The target was the thiosulfate sulfurtransferase (rhodanese) from Sphingobacteriaceae.

Target sequence: MARIIKFEKNDCAPCAQVSAYLDQKGLSYETINPFDQPDLAAKFKIRTVPTVLVLENEEIQQRIIGFKPEELATIAL

Starting nanobody sequence: QLQLVESGGGLVQAGGSMRLSCAASRNIINYIMGWHRQAPGKQRELVAKIFRTTTDYADSVKGRFTISRDNTKNTVYLQMNSLKVEDTAVYYCAAMDKNTYDLYWGQGTQVTVSS

Predicted structure:
């Protein structure tokens, strides 16, 4: 099964838009703040928020930077 | 490029207090600064963070620990009060550039709380 991770921060309007989209689609995801878990942010080379990663077998299948509904719509589980 | 040096760790009895310092090699105004800790056999966890005037704390330390900064000295402090044995860990200063997310760590300072 695909694993979805959303990197975010507080007071981030596009982060909230991504969450609303994923929630509406019924997708399960983890939420990570890069400073709170910086080893994970470094591992996945996170340079900005929001960033959504879709992982399959621990390999990145999608990296979606920013609130991009057309790209978010392509997430398949 | 950004170097961080922690100081102030040591041995303290439960219920005691200790202050950690983290000296940065340059101005820290545009960095998220904070402290993580790693107890033996555990993963590193966030303790406290500060950006400008905004602070945040792990639930396990709220009300006991206070993070602060002195921009004129490029230094961040962690005041730890009412220390518990479970606070025993190596404490690491961390800095993250707010724009690039480049991450810098100090070498760590040991805090040991004895019962």
């Amino acid at each position: 099964m695909a694993r979805i991770i959303k990197f975010e921060k507080n007071d981030c309007a596009p982060c909230a838009q991504v969450s609303a989209y994923l929630d509406q689609k019924g997708l399960s995801y983890e939420t990570i703040n890069p400073f709170d878990q910086p080893d994970l942010a470094a591992k996945f080379k996170i340079r900005t928020v929001p960033t959504v990663l879709v992982l399959e077998n621990e390999e990145i299948q999608q990296r979606i930077i920013g609130f991009k509904p057309e790209e978010l719509a392509t997430i398949a589980l | 490029q950004l170097q961080l040096v922690e100081s102030g760790g040591g041995l303290v009895q439960a219920g005691g207090s200790m202050r950690l310092s983290c000296a940065a090699s340059r101005n820290i105004i545009n960095y998220i600064m904070g402290w993580h800790r790693q107890a033996p056999g555990k993963q590193r966890e966030l303790v406290a963070k500060i950006f400008r005037t905004t602070t945040d704390y792990a639930d396990s330390v709220k009300g006991r620990f206070t993070i602060s900064r002195d921009n004129t000295k490029n230094t961040v402090y962690l005041q730890m009060n009412s220390l518990k044995v479970e606070d025993t860990a190596v404490y690491y200063c961390a800095a993250m550039d707010k724009n690039t997310y480049d991450l810098y760590w100090g070498q760590g300072t040991q805090v040991t709380v004895s019962s």

All structures and binding effects described here were predicted by computation, and none was measured.

## Variant 1: A94Y

Changing A to Y at position 94, in CDR3, gave a far worse predicted interface than that of the reference, meaning the best design so far, here the starting nanobody. A94 had rested against target F35, but with tyrosine no reliable pose emerged. The large ring probably did not fit where a methyl group had been, and alanine stayed.

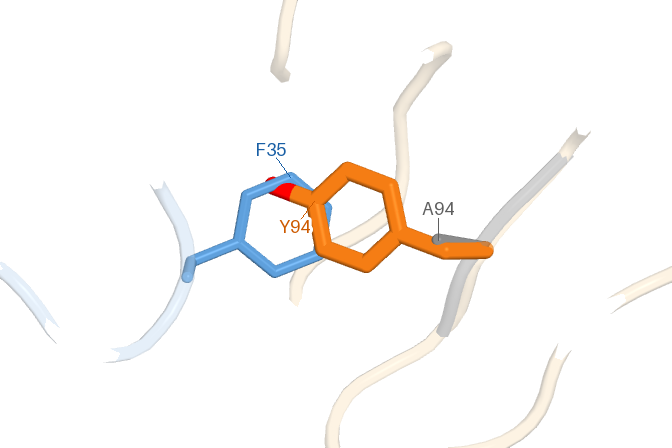
A to Y at position 94, laid onto the earlier pose, with the old side chain in gray, the new one in orange and target F35 in blue. The close-ups each come from a single predicted structure, whose polar contacts are dashed; the text counts only contacts that most of the models share.

## Variant 2: A94M

After an edit of A to M at position 94, predicted affinity was about the same. Methionine kept the contact with target F35, and binder R44 gained one with target D39. A flexible chain may find room here that a rigid ring cannot, but it brought no clear benefit, so the reference was unchanged.

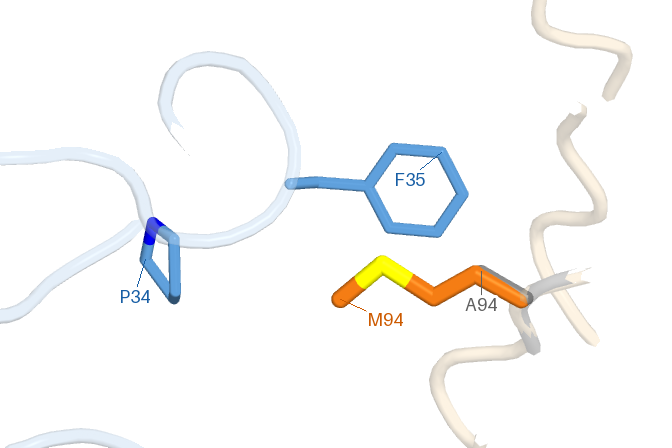
A to M at position 94 beside target P34 and F35, with the old binder laid onto the new pose.

## Variant 3: I32M and M33V

This variant combined I to M at position 32 with M to V at position 33, and predicted affinity fell relative to the reference. Of these CDR1 residues, I32 had leaned on target F35, while M33 had only grazed it. The variant could not be placed with confidence, so the contacts offered no explanation and neither edit could be blamed alone. Both were dropped.

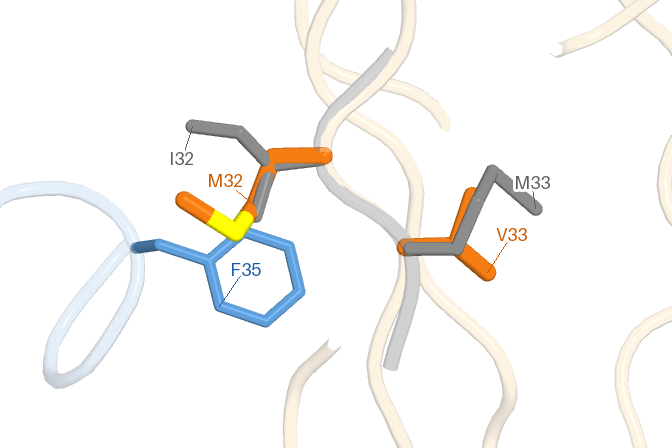
I to M at position 32 and M to V at position 33 near target F35, laid onto the earlier pose.

## Variant 4: K98Q

With K to Q at position 98, the modelled interface was better than that of the reference. Neither residue held a steady target contact from this CDR3 position, but nearby Y101 gained a hydrogen bond between its backbone and that of target V49. Removing a positive charge may have let the loop settle closer to a surface carrying target K9 and R47. This variant became the reference.

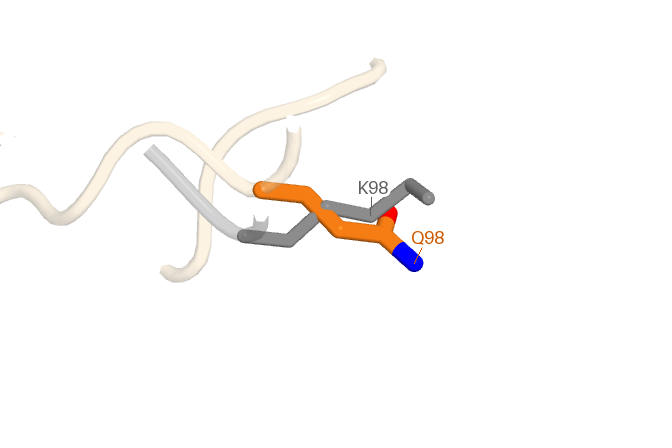
K to Q at position 98, with the old binder laid onto the new pose and no target residue close enough to draw.

## Variant 5: L103W

After L to W at position 103, expected affinity was far lower. In the reference, this CDR3 leucine nestled among target P34, F35, I46 and R47, and shared a backbone hydrogen bond with R47. Tryptophan left no dependable pose, suggesting that its double ring was too bulky for the site. Leucine was retained.

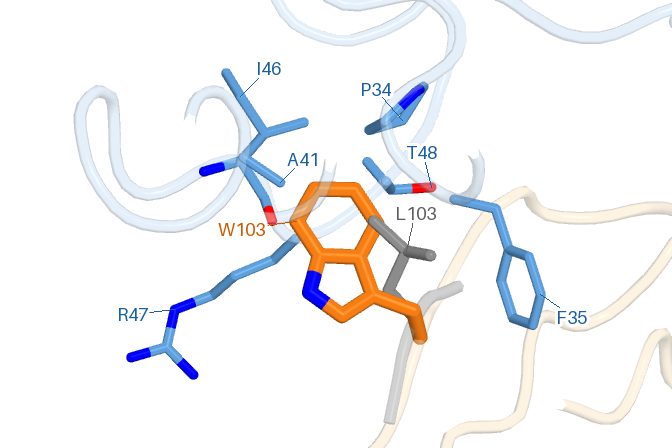
L to W at position 103, laid onto the earlier pose, among target P34, F35, A41, I46, R47 and T48.

## Variant 6: D102Y

The next variant carried D to Y at position 102, also in CDR3, and predicted affinity dropped sharply. D102 had formed a hydrogen bond with target T48, whereas the tyrosine variant had no convincing placement on the target. Losing a short polar side chain, adding bulk, or both could have been responsible. The edit was discarded.

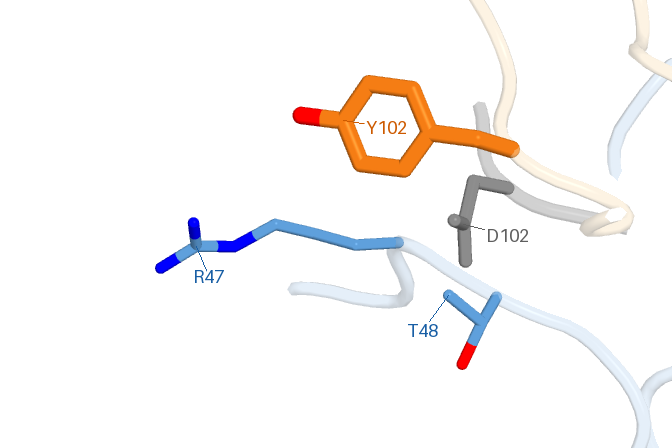
D to Y at position 102 beside target R47 and T48.

## Variant 7: D102E

For D to E at position 102, the computed interface was far worse than that of the reference. Glutamate lost the hydrogen bond to target T48 and only brushed R47 and T48. Binder L103 also lost touch with target I46, and binder W105 traded target A41 for P38. Since the charge was unchanged, the extra methylene group probably spoiled the geometry. Aspartate stayed.

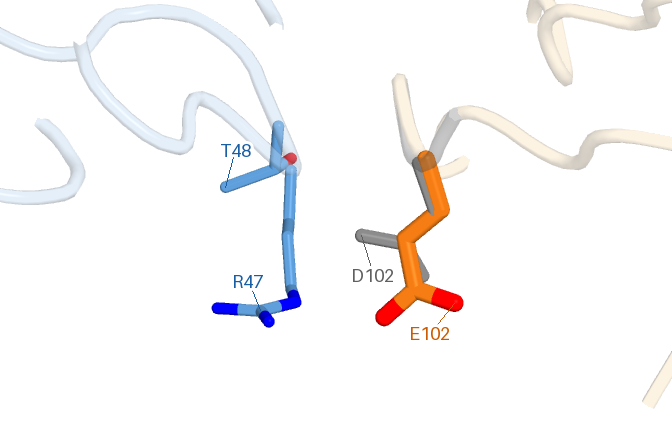
D to E at position 102 beside target R47 and T48.

## Variant 8: T100N

Following T to N at position 100, predicted affinity was lower. This CDR3 threonine had made a backbone hydrogen bond with target T48, while asparagine merely skimmed target R47. Binder H36, Y101 and W105 gained contacts, but Q43, R44 and M96 lost others. Threonine's branched side chain may have helped shape the loop, and it remained in the reference.

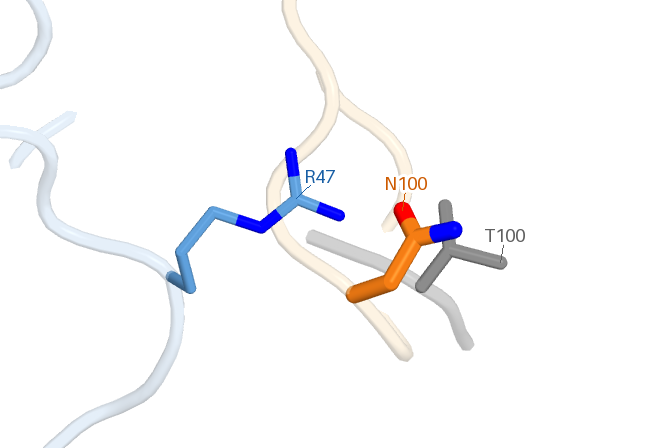
T to N at position 100 near target R47, with the old binder laid onto the new pose.

## Variant 9: Y101F

The variant with Y to F at position 101 had lower predicted affinity than the reference. This CDR3 tyrosine had lain against target K9, C12, P14 and V49, with backbone hydrogen bonds to T48 and V49. With phenylalanine the pose shifted: the residue met target P34, I46, R47, T48 and V49, and both bonds were gone.

Binder H36 and R44 also lost contact with target P38, as did binder Q43 with target D39. The cost may have come from this wider rearrangement more than from the missing hydroxyl itself. The edit was not kept.

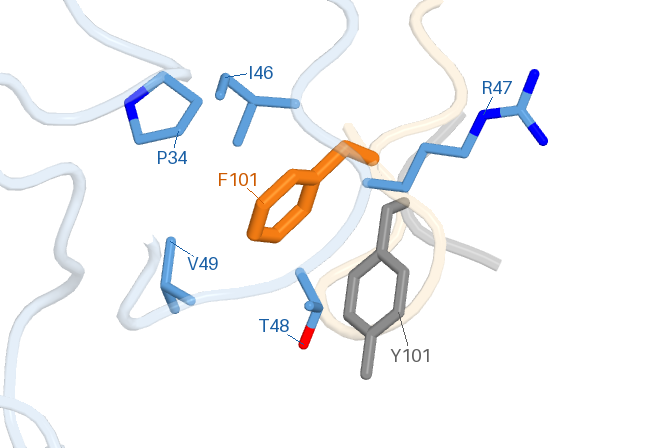
Y to F at position 101 among target P34, I46, R47, T48 and V49, with the old binder laid onto the new pose.

## Variant 10: D102L

With D to L at position 102, the predicted interface was far poorer than that of the reference. The hydrogen bond to target T48 disappeared, leucine found no lasting contact, and the pose moved. Binder Q43 and R44 came away from target D39 and P38, although some new contacts formed elsewhere.

Tyrosine, glutamate and leucine had all fared badly here, suggesting that both the short reach and the polarity of aspartate mattered. The reference stood.

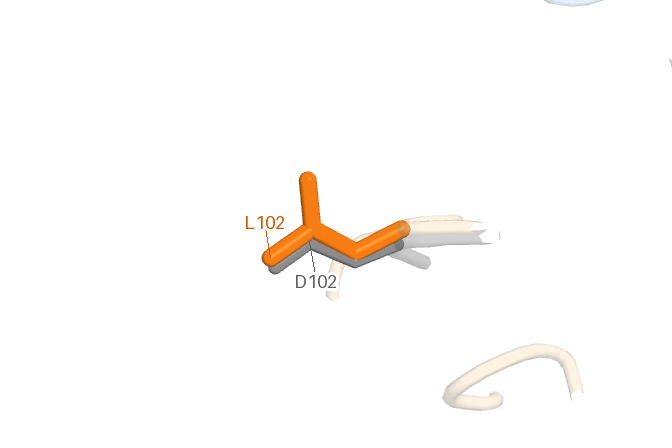
D to L at position 102, with the old binder laid onto the new pose and no target residue near enough to show.

## Variant 11: R52G

After R to G at position 52, in CDR2, computed affinity was higher. Neither residue touched the target consistently, so the contacts did not explain the gain. Less positive charge or a more flexible loop might have helped. The edit joined Q98 in the new reference.

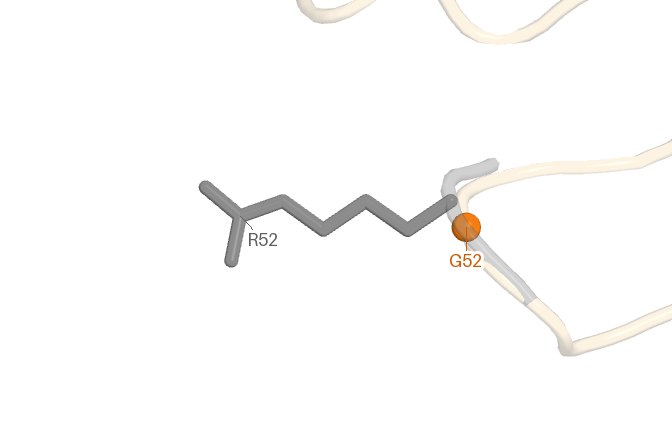
R to G at position 52, with no target residue close enough to draw.

## Variant 12: I32E and Y101F

This variant paired I to E at position 32 with Y to F at position 101, and its predicted affinity roughly matched the reference. E32 lay against target F35 as isoleucine had. F101 kept tyrosine's contacts with target K9, C12, P14 and V49 and the backbone hydrogen bond to T48. It also made the backbone bond to V49, which the current reference lacked.

Phenylalanine could therefore occupy tyrosine's site in this setting, though the two edits might have had offsetting effects. Neither was carried forward.

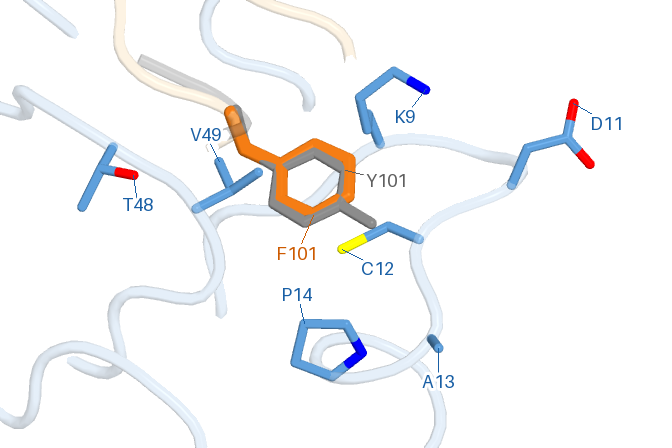
Y to F at position 101 among target K9, D11, C12, A13, P14, T48 and V49.

## Variant 13: Y101A

For Y to A at position 101, the modelled interface was much worse than that of the reference. Alanine touched target T48 and V49, but lost the contacts with K9, C12 and P14 and the backbone hydrogen bond to T48. Binder M96 parted from target V49, and binder Q98 exchanged its hydrogen bond to target K9 for one involving the backbone. Alanine apparently gave up both packing and a backbone anchor, and the reference kept tyrosine.

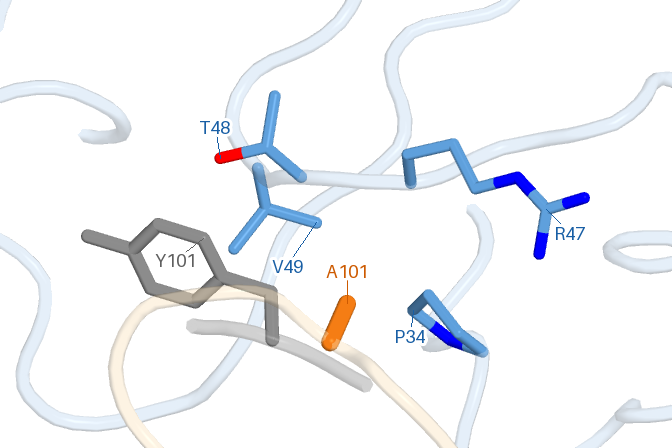
Y to A at position 101 near target P34, R47, T48 and V49, with the old binder laid onto the new pose.

## Variant 14: I32L and Q98E

After I to L at position 32 and Q to E at position 98, predicted affinity was higher. Leucine preserved the hydrophobic contact with target F35. Q98 had touched and hydrogen-bonded to target K9, and the negatively charged E98 formed a salt bridge with it.

The progression from lysine through glutamine to glutamate was consistent with a preference for negative charge opposite target K9. Still, neither of these two edits was tested alone, so the gain belonged to the pair. Both entered the reference.

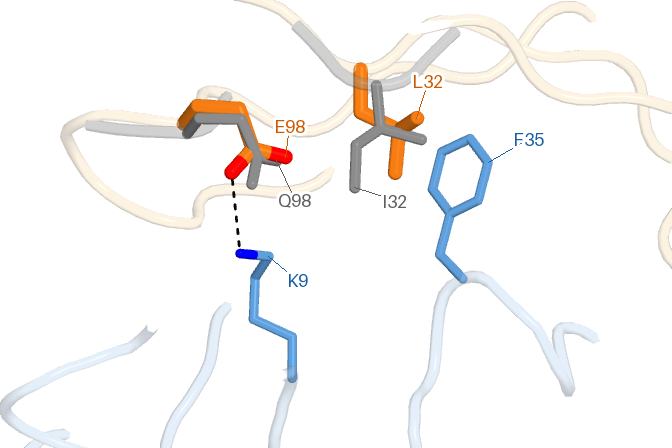
I to L at position 32 and Q to E at position 98, with target K9 and F35.

## Variant 15: Y101G

In the variant with Y to G at position 101, predicted affinity rose relative to the reference. Glycine gave up tyrosine's packing against target K9, C12, P14 and V49, yet kept the backbone hydrogen bonds to T48 and V49. Binder M96 gained a contact with target P34 and binder E98 a backbone hydrogen bond to target K9, while binder T100 lost its bond to target T48.

Small size alone could not explain this, given how alanine had fared. Glycine can adopt backbone angles that are unfavorable for alanine, which may have let the loop hold its bonds without a ring to support it. The two were also tested in different references, so L32 and E98 may have mattered. Glycine was carried forward.

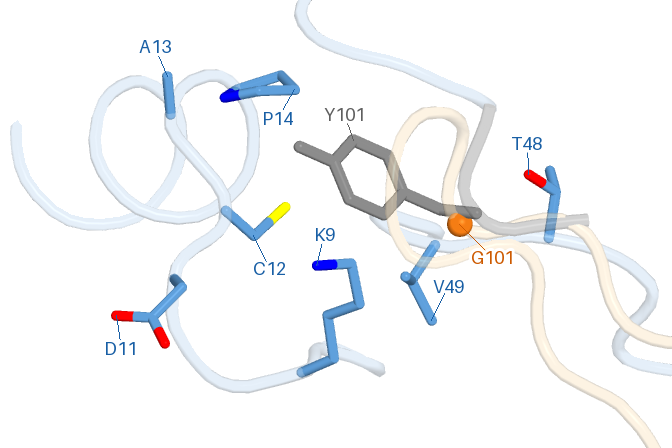
Y to G at position 101 among target K9, D11, C12, A13, P14, T48 and V49.

## Variant 16: K49W

With K to W at position 49, in CDR2, the computed interface was far worse than that of the reference. Lysine had both pressed against target F35 and formed a salt bridge with target D36. Tryptophan barely reached F35 and had no charge to offer D36. Binder R44 also lost its backbone hydrogen bond with target D39. Lysine's slender chain and charged tip seemed to suit this spot, and it was retained.

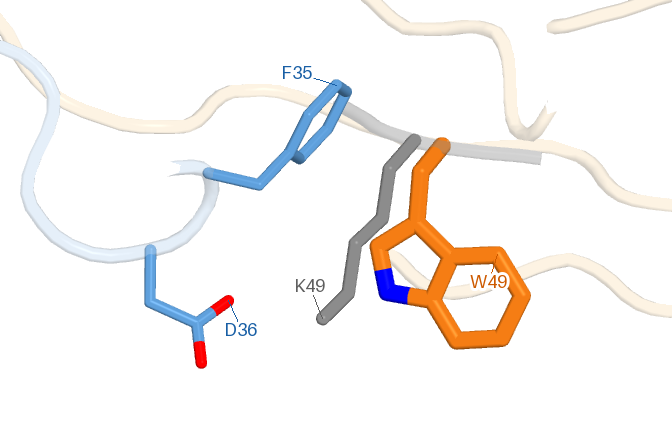
K to W at position 49 beside target F35 and D36.

## The final design

The best design was variant 15, predicted to bind far better than the start. It carried I to L at position 32, R to G at position 52, K to E at position 98 (by way of Q) and Y to G at position 101.

Final sequence: QLQLVESGGGLVQAGGSMRLSCAASRNIINYLMGWHRQAPGKQRELVAKIFGTTTDYADSVKGRFTISRDNTKNTVYLQMNSLKVEDTAVYYCAAMDENTGDLYWGQGTQVTVSS

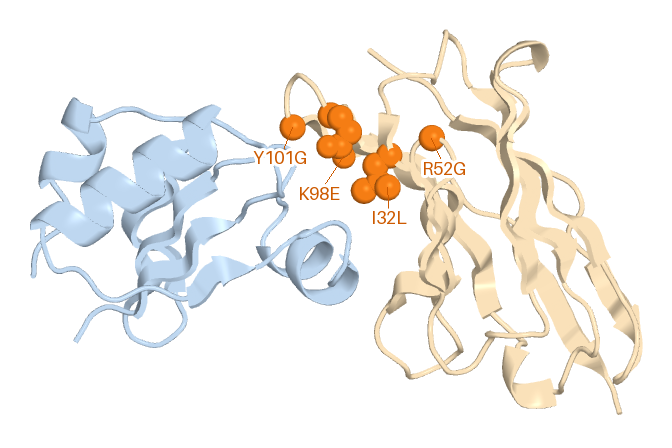
The whole final complex, with the target in pale blue, the binder in pale orange and the side chains that differ from the start as orange spheres.

## What the target wanted from a binder

The predictions favored a close, largely hydrophobic fit around target F35, supplied in the confidently modelled final complex by binder L32, L46, K49, A94 and M96, with H36 bonding to the F35 backbone. Beside them, framework residues H36, Q43, R44 and W105 covered the target's helical P38, D39 and A41. Several of these binder positions were never varied, so their preferences remained untested.

They also favored complementary charges, with lysine at 49 facing target D36 and glutamate at 98 facing target K9. Along the target loop from R47 to V49, hydrogen bonding and fit appeared to matter most. That meant leucine at binder position 103, aspartate at 102, threonine over asparagine at 100, and glycine at 101, where tyrosine was workable and phenylalanine depended on context. Away from the contacts, glycine was preferred to arginine at 52.

The predictions argued against large aromatic side chains at binder positions 49, 94, 102 and 103, against alanine at 101, and against pairing methionine at 32 with valine at 33. They disfavored every tested replacement of D102, even one as conservative as glutamate.